The target was UPF0102 protein J4N83_03035 from a Chloroflexota bacterium.

Target sequence: MTRSRKSLGAFGESYAVALLTRSGYRVLSRNVRLTSGEIDIVARDGETLVFVEVRTRQSDRFGSPEESVTRAKAQRLIDLGHEYVQAHDVTSEEWRIDVVALEVDRKGNVTRADLIKSAVG

Starting binder sequence: MSEQEKAKEVLEKMKEKVKKKLKDNEKQKEELVKLLDEMEERVGELDELSAETIVNFVEDVMKEDDPEELYFVVKLVYQLYELLVKAEYEQ

The two are predicted to dock like this:
């Protein structure tokens, strides 16, 4: 289970990068570490700076647990966005937070892949 | 070496690992070898960035030795491959 969880995380990020690229985004960086946490993917959608949170879930049982971004998690993502633009001197630029939500079954098939624009904020 | 050639190499290494680690699971082994053969035949058609994506992910997951985990990660590689092939076709 620990190795499966690690592989699923790495998969989710790679799949999200590919999905974003197919959707016209230009991916700038991955796994950006800041003081208050990490941003999974930083990208551009046209001129807009986009911070992308990748959520990958494995469907292993009936009655799946939480599916939504909590209010606390949403606030942390917003705080990370502000930290990023300050650290990179781009505070005057338009930016937003998107979510890529992936579900993977126990056989490794992707059963859901959603790009949710402006999912936070 | 091109990213497409690197992708063929890492997929071949993954196929050899599948043959070794799933030798006692013939049905799953046959399934995975078929998928890996398909990918090896077609990754040369991907652009450089897409092939690089395959190489990087395979290298991240090639460490799996447990047969059930190996089966799972090979299936994930195939899902990523399919997404990338579909993107090339639709362009």
């Amino acid at each position: 289970m620990t190795r499966s969880r690690k592989s699923l995380g790495a998969f989710g990020e790679s799949y999200a990068v590919a999905l974003l690229t197919r959707s016209g985004y230009r991916v700038l960086s991955r796994n950006v570490r800041l003081t208050s946490g990490e941003i999974d993917i930083v990208a551009r959608d046209g001129e807009t700076l986009v911070f992308v949170e990748v959520r990958t879930r494995q469907s292993d049982r009936f009655g799946s647990p939480e599916e939504s971004v909590t209010r606390a998690k949403a606030q942390r993502l917003i705080d990370l966005g502000h930290e990023y633009v300050q650290a990179h001197d781009v505070t005057s630029e338009e930016w937003r937070i998107d979510v890529v939500a992936l579900e993977v079954d126990r056989k490794g098939n992707v059963t859901r892949a959603d790009l949710i624009k402006s999912a936070v904020g | 070496m091109s990213e497409q050639e690197k992708a063929k190499e890492v997929l071949e290494k993954m196929k050899e690992k599948v043959k070794k680690k799933l030798k006692d699971n013939e049905k799953q082994k046959e399934e995975l070898v078929k998928l890996l053969d398909e990918m090896e035949e077609r990754v040369g058609e991907l652009d450089e960035l897409s092939a690089e994506t395959i190489v990087n992910f395979v290298e991240d997951v090639m460490k799996e030795d447990d047969p059930e985990e190996l089966y799972f990660v090979v299936k994930l590689v195939y899902q990523l491959y399919e997404l990338l092939v579909k993107a090339e076709y639709e362009q």

Binding was never measured; every structure and outcome below came from a structure prediction model.

## Mutant 1: E64F/F72M/K75M

E64F/F72M/K75M was predicted to come out far behind the starting design. In binder helix 4, F72 had packed against target L8, Q58, V104 and R106–G108, whereas M72 reached only R106. M75 could not reproduce the hydrogen bond from K75 to the target K107 backbone. F64, in a loop, added contact with target S7, but the substitutions' separate effects were unresolved.

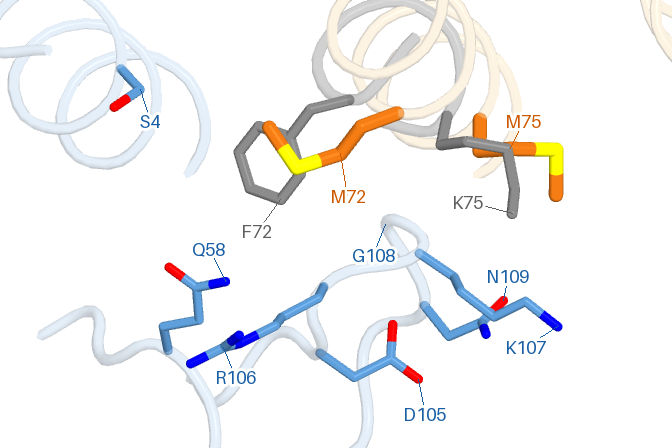
F72M and K75M near target Q58 and D105–N109, with old side chains gray, new ones orange and target residues blue. Throughout, dashed lines are the polar contacts of just the one model drawn; a bond that most other predictions lack is treated as absent in the text.

## Mutant 2: E69T/F72Y

The model estimated that E69T/F72Y diminished binding. The added hydroxyl allowed Y72 to hydrogen-bond to the target D105 backbone, but its packing against target L8, Q58 and V104 disappeared. Position 69, also in helix 4, only grazed the target before and after. The new hydrogen bond apparently did not offset the other changes.

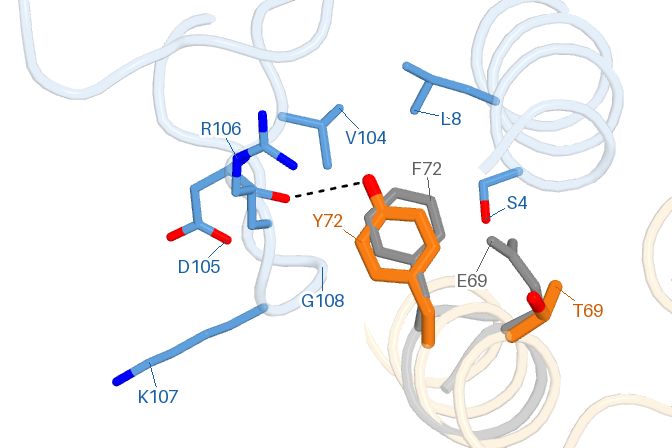
F72Y and E69T near target S4, L8 and V104–G108.

## Mutant 3: E90A

With E90A, the binder's predicted hold on the target was essentially unchanged. E90, at the end of helix 4, had formed a salt bridge with target R22, and alanine made no stable contact. The ion pair seemed dispensable, as is common where water competes for the charges. The starting design remained the current lead.

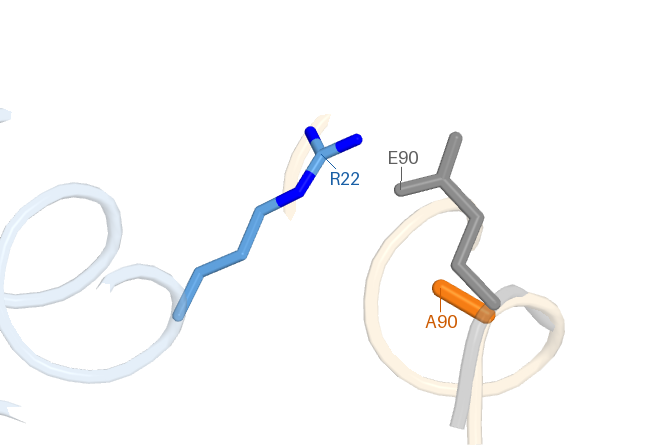
E90A beside target R22.

## Mutant 4: L76M/E90I

For L76M/E90I, computed binding went down. The longer M76 kept leucine's contacts with target F11 and G108 and extended to S7 and V104, while I90 replaced the salt bridge to target R22 with packing. Neighboring binder K75 lost its hydrogen bond to the target K107 backbone, which may have outweighed the added packing.

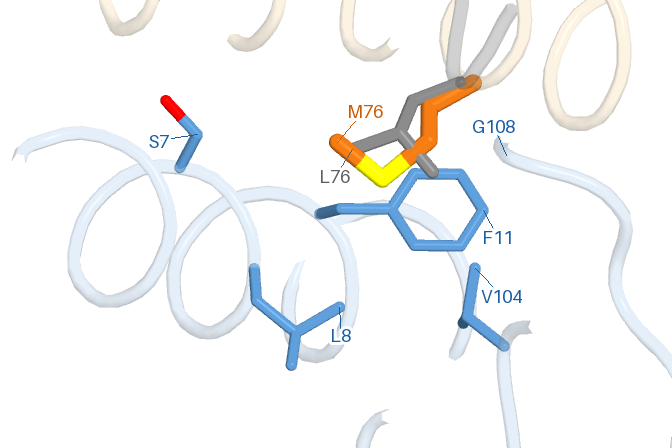
L76M among target S7, L8, F11, V104 and G108.

## Mutant 5: E64L/K75L/E90L

E64L/K75L/E90L impaired predicted binding. L64 gave up the contact with target R3, and L90 merely brushed target R22. L75 still lay against target K107 but had no donor for its backbone. Since the E90 salt bridge had been expendable, suspicion fell on that lost hydrogen bond, although it was not tested separately.

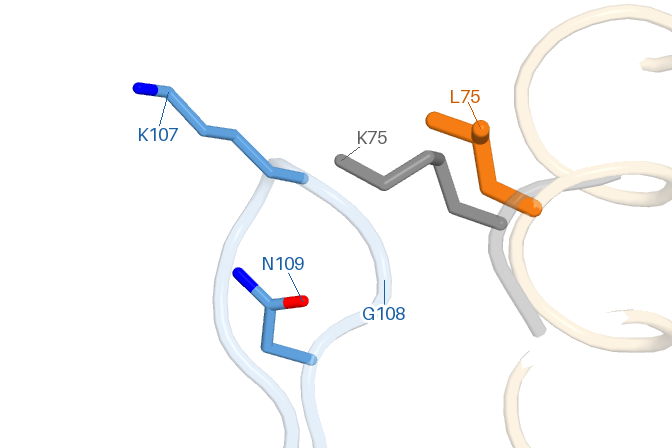
K75L beside target K107, G108 and N109.

## Mutant 6: L80R

Swapping in L80R was expected to leave a far weaker binder. L80, midway along helix 4, had packed against S14 and Y15 on a target helix. With arginine, the model could not place the binder reliably. A long, charged side chain was probably incompatible with this closely packed, uncharged patch.

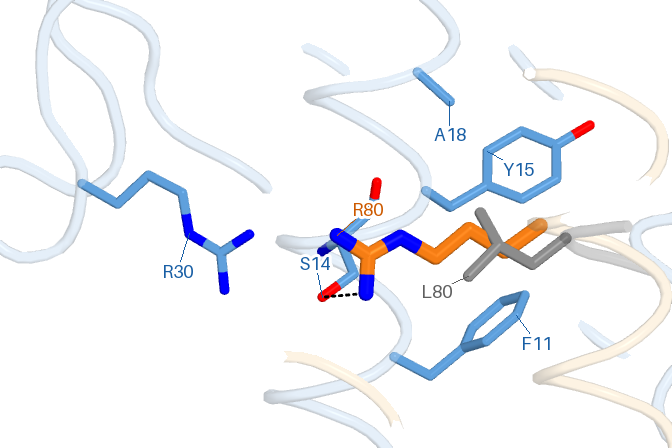
L80R with target F11, S14, Y15, A18 and R30.

## Mutant 7: F57H/K75R

If tested, F57H/K75R should come out ahead of the starting design, according to the model. In helix 3, H57 retained phenylalanine's packing on target A10 and F11 and added a hydrogen bond to target S14. R75 preserved the bond to the target K107 backbone and donated another to N109. Binder D60 also gained a hydrogen bond to target S7.

Both substitutions thus added polar contacts while keeping much of the original role, and neither could be credited alone. This mutant became the current lead.

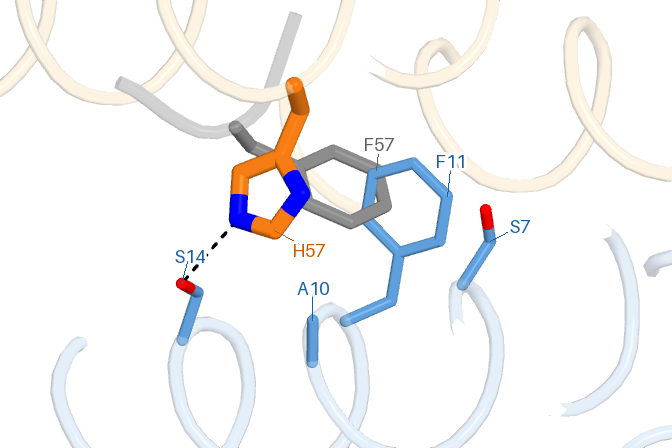
F57H against target S7, A10, F11 and S14.

## Mutant 8: L84M/K86M

By the model's estimate, L84M/K86M did not appreciably change binding. M84 largely withdrew from target A18, where leucine had packed, while M86 settled against target R22, which lysine had hardly reached. These helix 4 changes may have canceled or may each have been minor, and neither was retained.

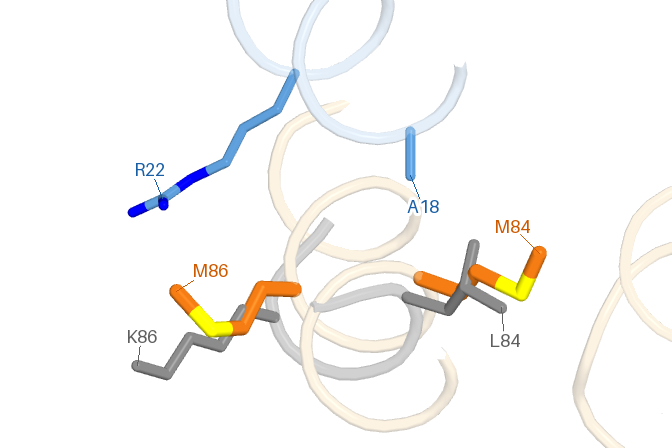
K86M and L84M near target A18 and R22.

## Mutant 9: F72A

With F72A, the modelled hold on the target tightened. The phenyl ring had contacted target Q58, V104 and R106–G108, whereas alanine touched only K107. Elsewhere, binder E69 exchanged a hydrogen bond to target S4 for a salt bridge to R3, V73 packed on target R3, and Q79 gained a hydrogen bond to the target G108 backbone.

Removing the ring may have let helix 4 seat more favorably, so its extensive contacts had been a poor guide to its value. F72A was added to the current lead.

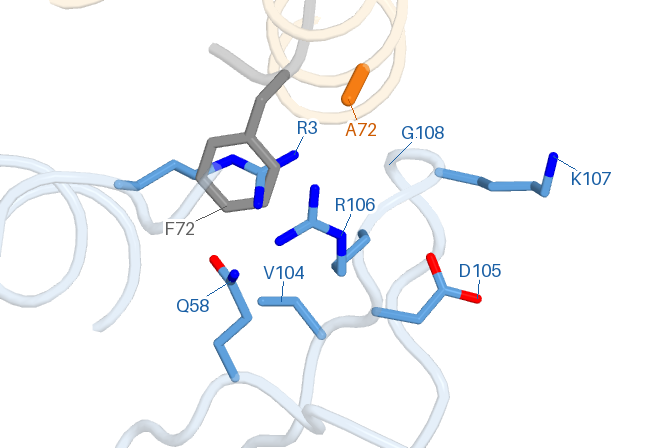
F72A with target R3, Q58 and V104–G108.

## Mutant 10: L32V/K86E/E90A

For L32V/K86E/E90A, predicted binding went up. K86E replaced a positive charge beside target R22 with a negative one and formed a salt bridge, while A90 exchanged its predecessor's salt bridge for packing. Binder L83 gained contact with target R22, L80 with F11, and Q91 with T21. Position 32, in helix 2, lay outside the interface.

Relief of charge repulsion was a plausible but unisolated contributor. All three substitutions entered the current lead.

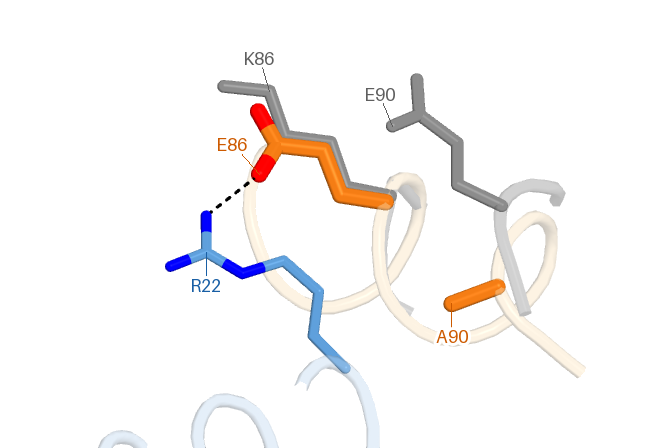
K86E and E90A around target R22.

## Mutant 11: V73Y/R75L/L80F

V73Y/R75L/L80F severely impaired predicted binding, and no dependable arrangement of the complex emerged. The substitutions enlarged the residue against target R3, removed the donor to target K107 and N109, and put a ring where leucine had fitted target F11, S14 and Y15. Crowding or lost hydrogen bonds could each have been responsible.

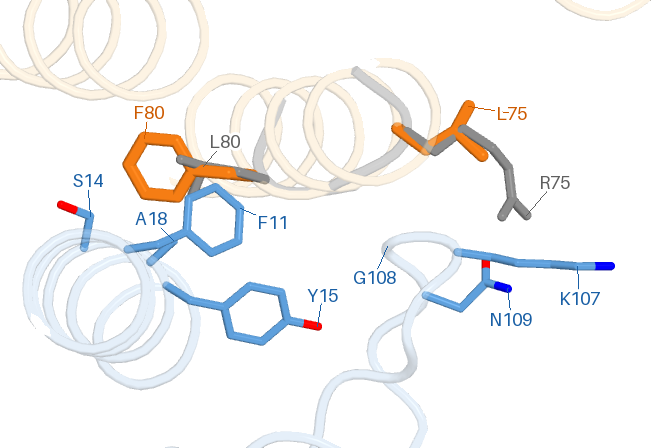
L80F and R75L with target F11, S14, Y15, A18 and K107–N109.

## Mutant 12: H57Y

Swapping in H57Y left a much weaker binder in the prediction. Tyrosine kept contact with target F11 but lost A10 and S14, including the hydrogen bond. The bond from binder D60 to target S7 and the packing of binder L80 on target F11 also vanished. Tyrosine was probably too long to engage S14 as the compact imidazole had.

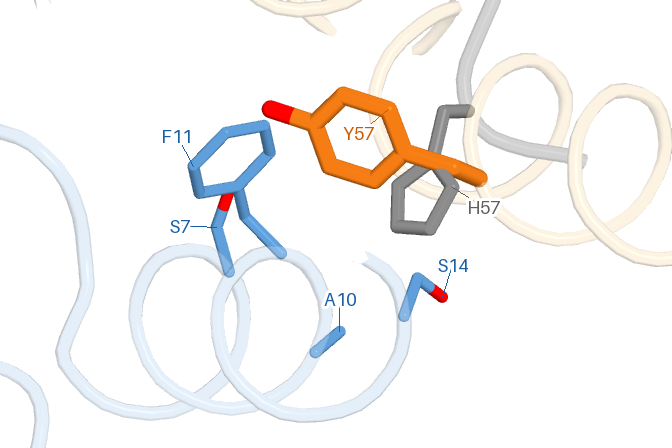
H57Y near target S7, A10, F11 and S14.

## Mutant 13: H57N

H57N was predicted to finish about level with the current lead, which was kept. Asparagine preserved the hydrogen bond to target S14 but lost the ring's packing, and binder D60 no longer bonded to target S7. This suggested that a compact partner for S14 mattered more than either lost interaction.

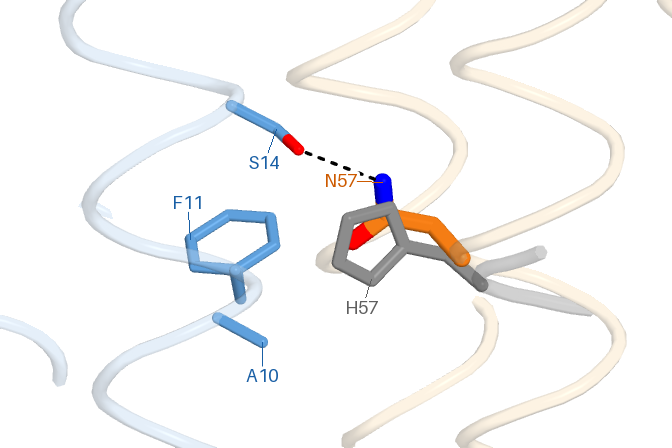
H57N near target A10, F11 and S14.

## Mutant 14: H57Y/V73L/A87P

The model estimated that H57Y/V73L/A87P greatly diminished binding. Y57 again lost the bond to target S14, and L73 only skimmed target R3 and S7. P87 lost alanine's packing on target T21 and R22, and binder A90 and Q91 also detached, consistent with proline distorting the end of helix 4. H57Y alone had already produced a large predicted loss, so the cost of the others was uncertain.

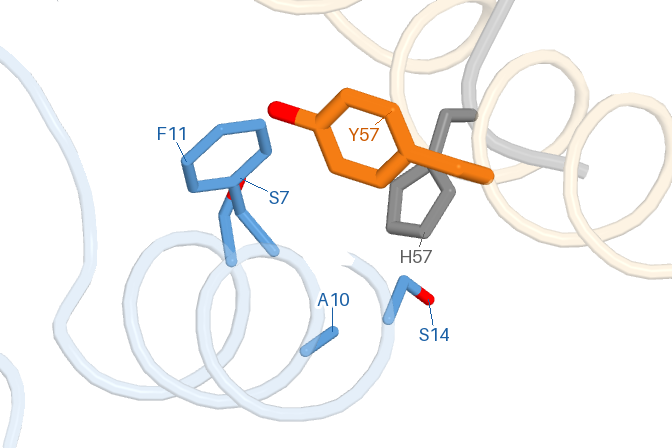
H57Y with target S7, A10, F11 and S14.

## Mutant 15: V73I/R75N

With V73I/R75N, the computed hold on the target loosened greatly, and the binder shifted position. Neither new residue maintained contact, so packing on target R3 and the hydrogen bonds to target K107 and N109 were lost. Asparagine, although polar, was probably too short to span arginine's distance, but V73I may also have contributed.

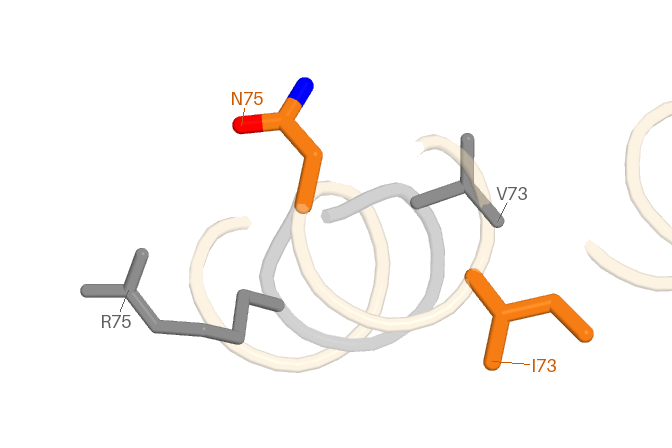
R75N and V73I, with the earlier binder superimposed on the mutant's pose and no target residue near enough to draw.

## Mutant 16: R75Q/L76W/L83T

For R75Q/L76W/L83T, modelled binding fell sharply, and the binder adopted a different pose. Q75 lost arginine's contacts with the target loop. W76 kept target F11, V104 and G108 but traded R3 for S7 and L8. The smaller, polar T83 kept target Y15 and reached V110, but lost A18, L19 and R22. Mismatched side-chain sizes along helix 4 may together have displaced it.

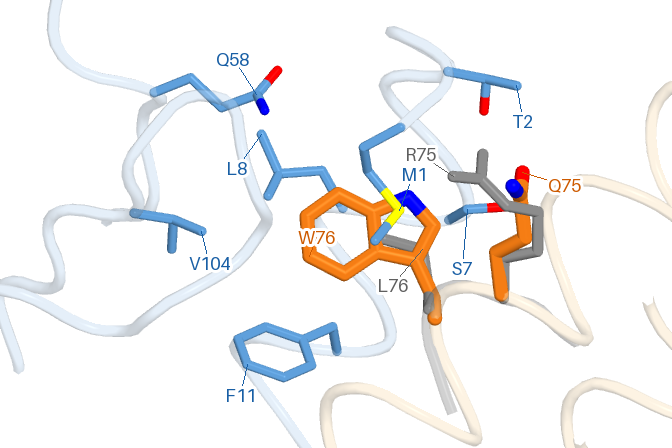
L76W and R75Q near target S7, L8, F11, Q58 and V104, with the earlier binder superimposed on the mutant's pose.

## Mutant 17: E86A/A90S

E86A/A90S barely moved predicted binding and was not adopted. Both new residues packed on target R22, but the salt bridge from position 86 was gone. That bridge was therefore unlikely to explain the gain in mutant 10 by itself; removing lysine, or the accompanying changes, may have mattered more.

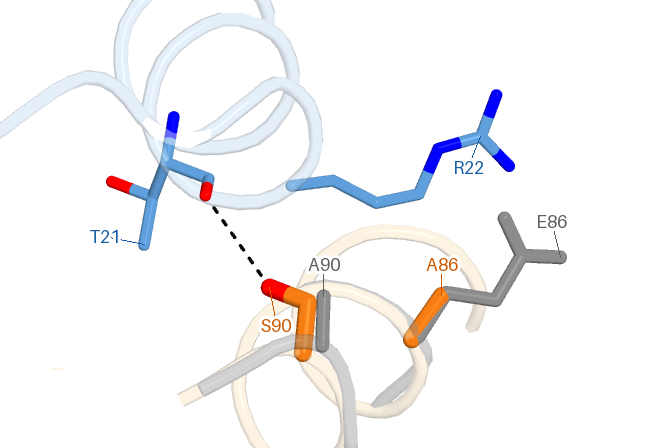
A90S and E86A beside target T21 and R22.

## Mutant 18: M14L

Swapping in M14L was expected to leave about as good a binder. Neither methionine nor leucine at this position in binder helix 1 made lasting contact with the target, consistent with a conservative change away from the interface. It was not retained.

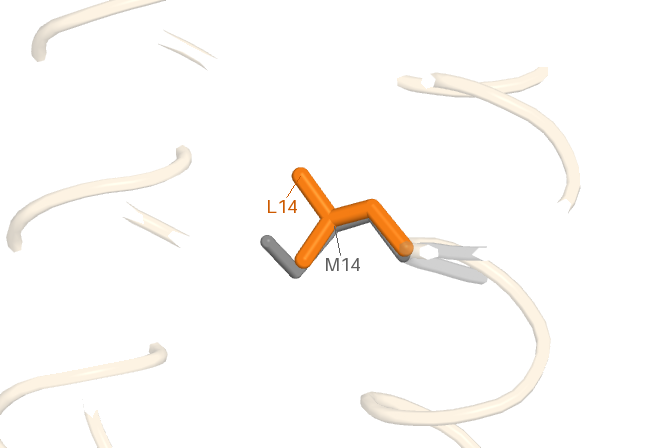
M14L in the binder, with no target residue near enough to draw.

## Resulting design

The best design was mutant 10, carrying L32V/F57H/F72A/K75R/K86E/E90A. It was predicted to bind far better than the starting design, with a confidently modelled interface.

Final binder sequence: MSEQEKAKEVLEKMKEKVKKKLKDNEKQKEEVVKLLDEMEERVGELDELSAETIVNHVEDVMKEDDPEELYAVVRLVYQLYELLVEAEYAQ

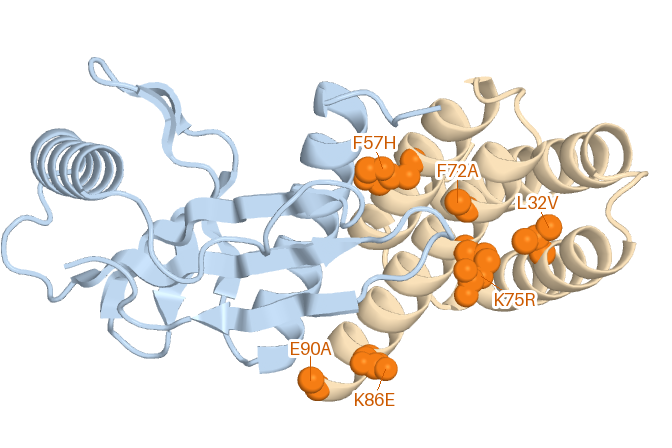
The final complex, with the target pale blue, the binder pale orange and side chains that differ from the start as orange spheres.

## What the predictions favored

The predictions favored an interface carried by binder helix 4, with support from helix 3. Leucines at binder positions 76, 80, 83 and 84 covered the target surface formed by F11, Y15, A18 and L19. Arginine at 80 was strongly disfavored. Aromatic residues at 76 or 80 and threonine at 83 also fared poorly, although only in combinations.

Against the target K107–V110 loop, the model favored a long, positively charged donor at binder position 75, with Q79 bonding to the loop backbone. Every mutant lacking lysine or arginine at 75 was predicted to bind worse, though each had other substitutions. Alanine was preferred to phenylalanine at 72, and the best design placed E69 and V73 against target R3. At binder position 57, histidine or asparagine suited target S14, whereas tyrosine was strongly disfavored.

Around target R22, small or acidic residues at binder positions 86 and 90 were accepted, and neither salt bridge appeared essential. Proline at 87 was best avoided on structural grounds, although its effect was not isolated. Overall, the predictions favored well-fitted side chains and hydrogen bonds to target S14 and the loop backbone over added hydrophobic bulk.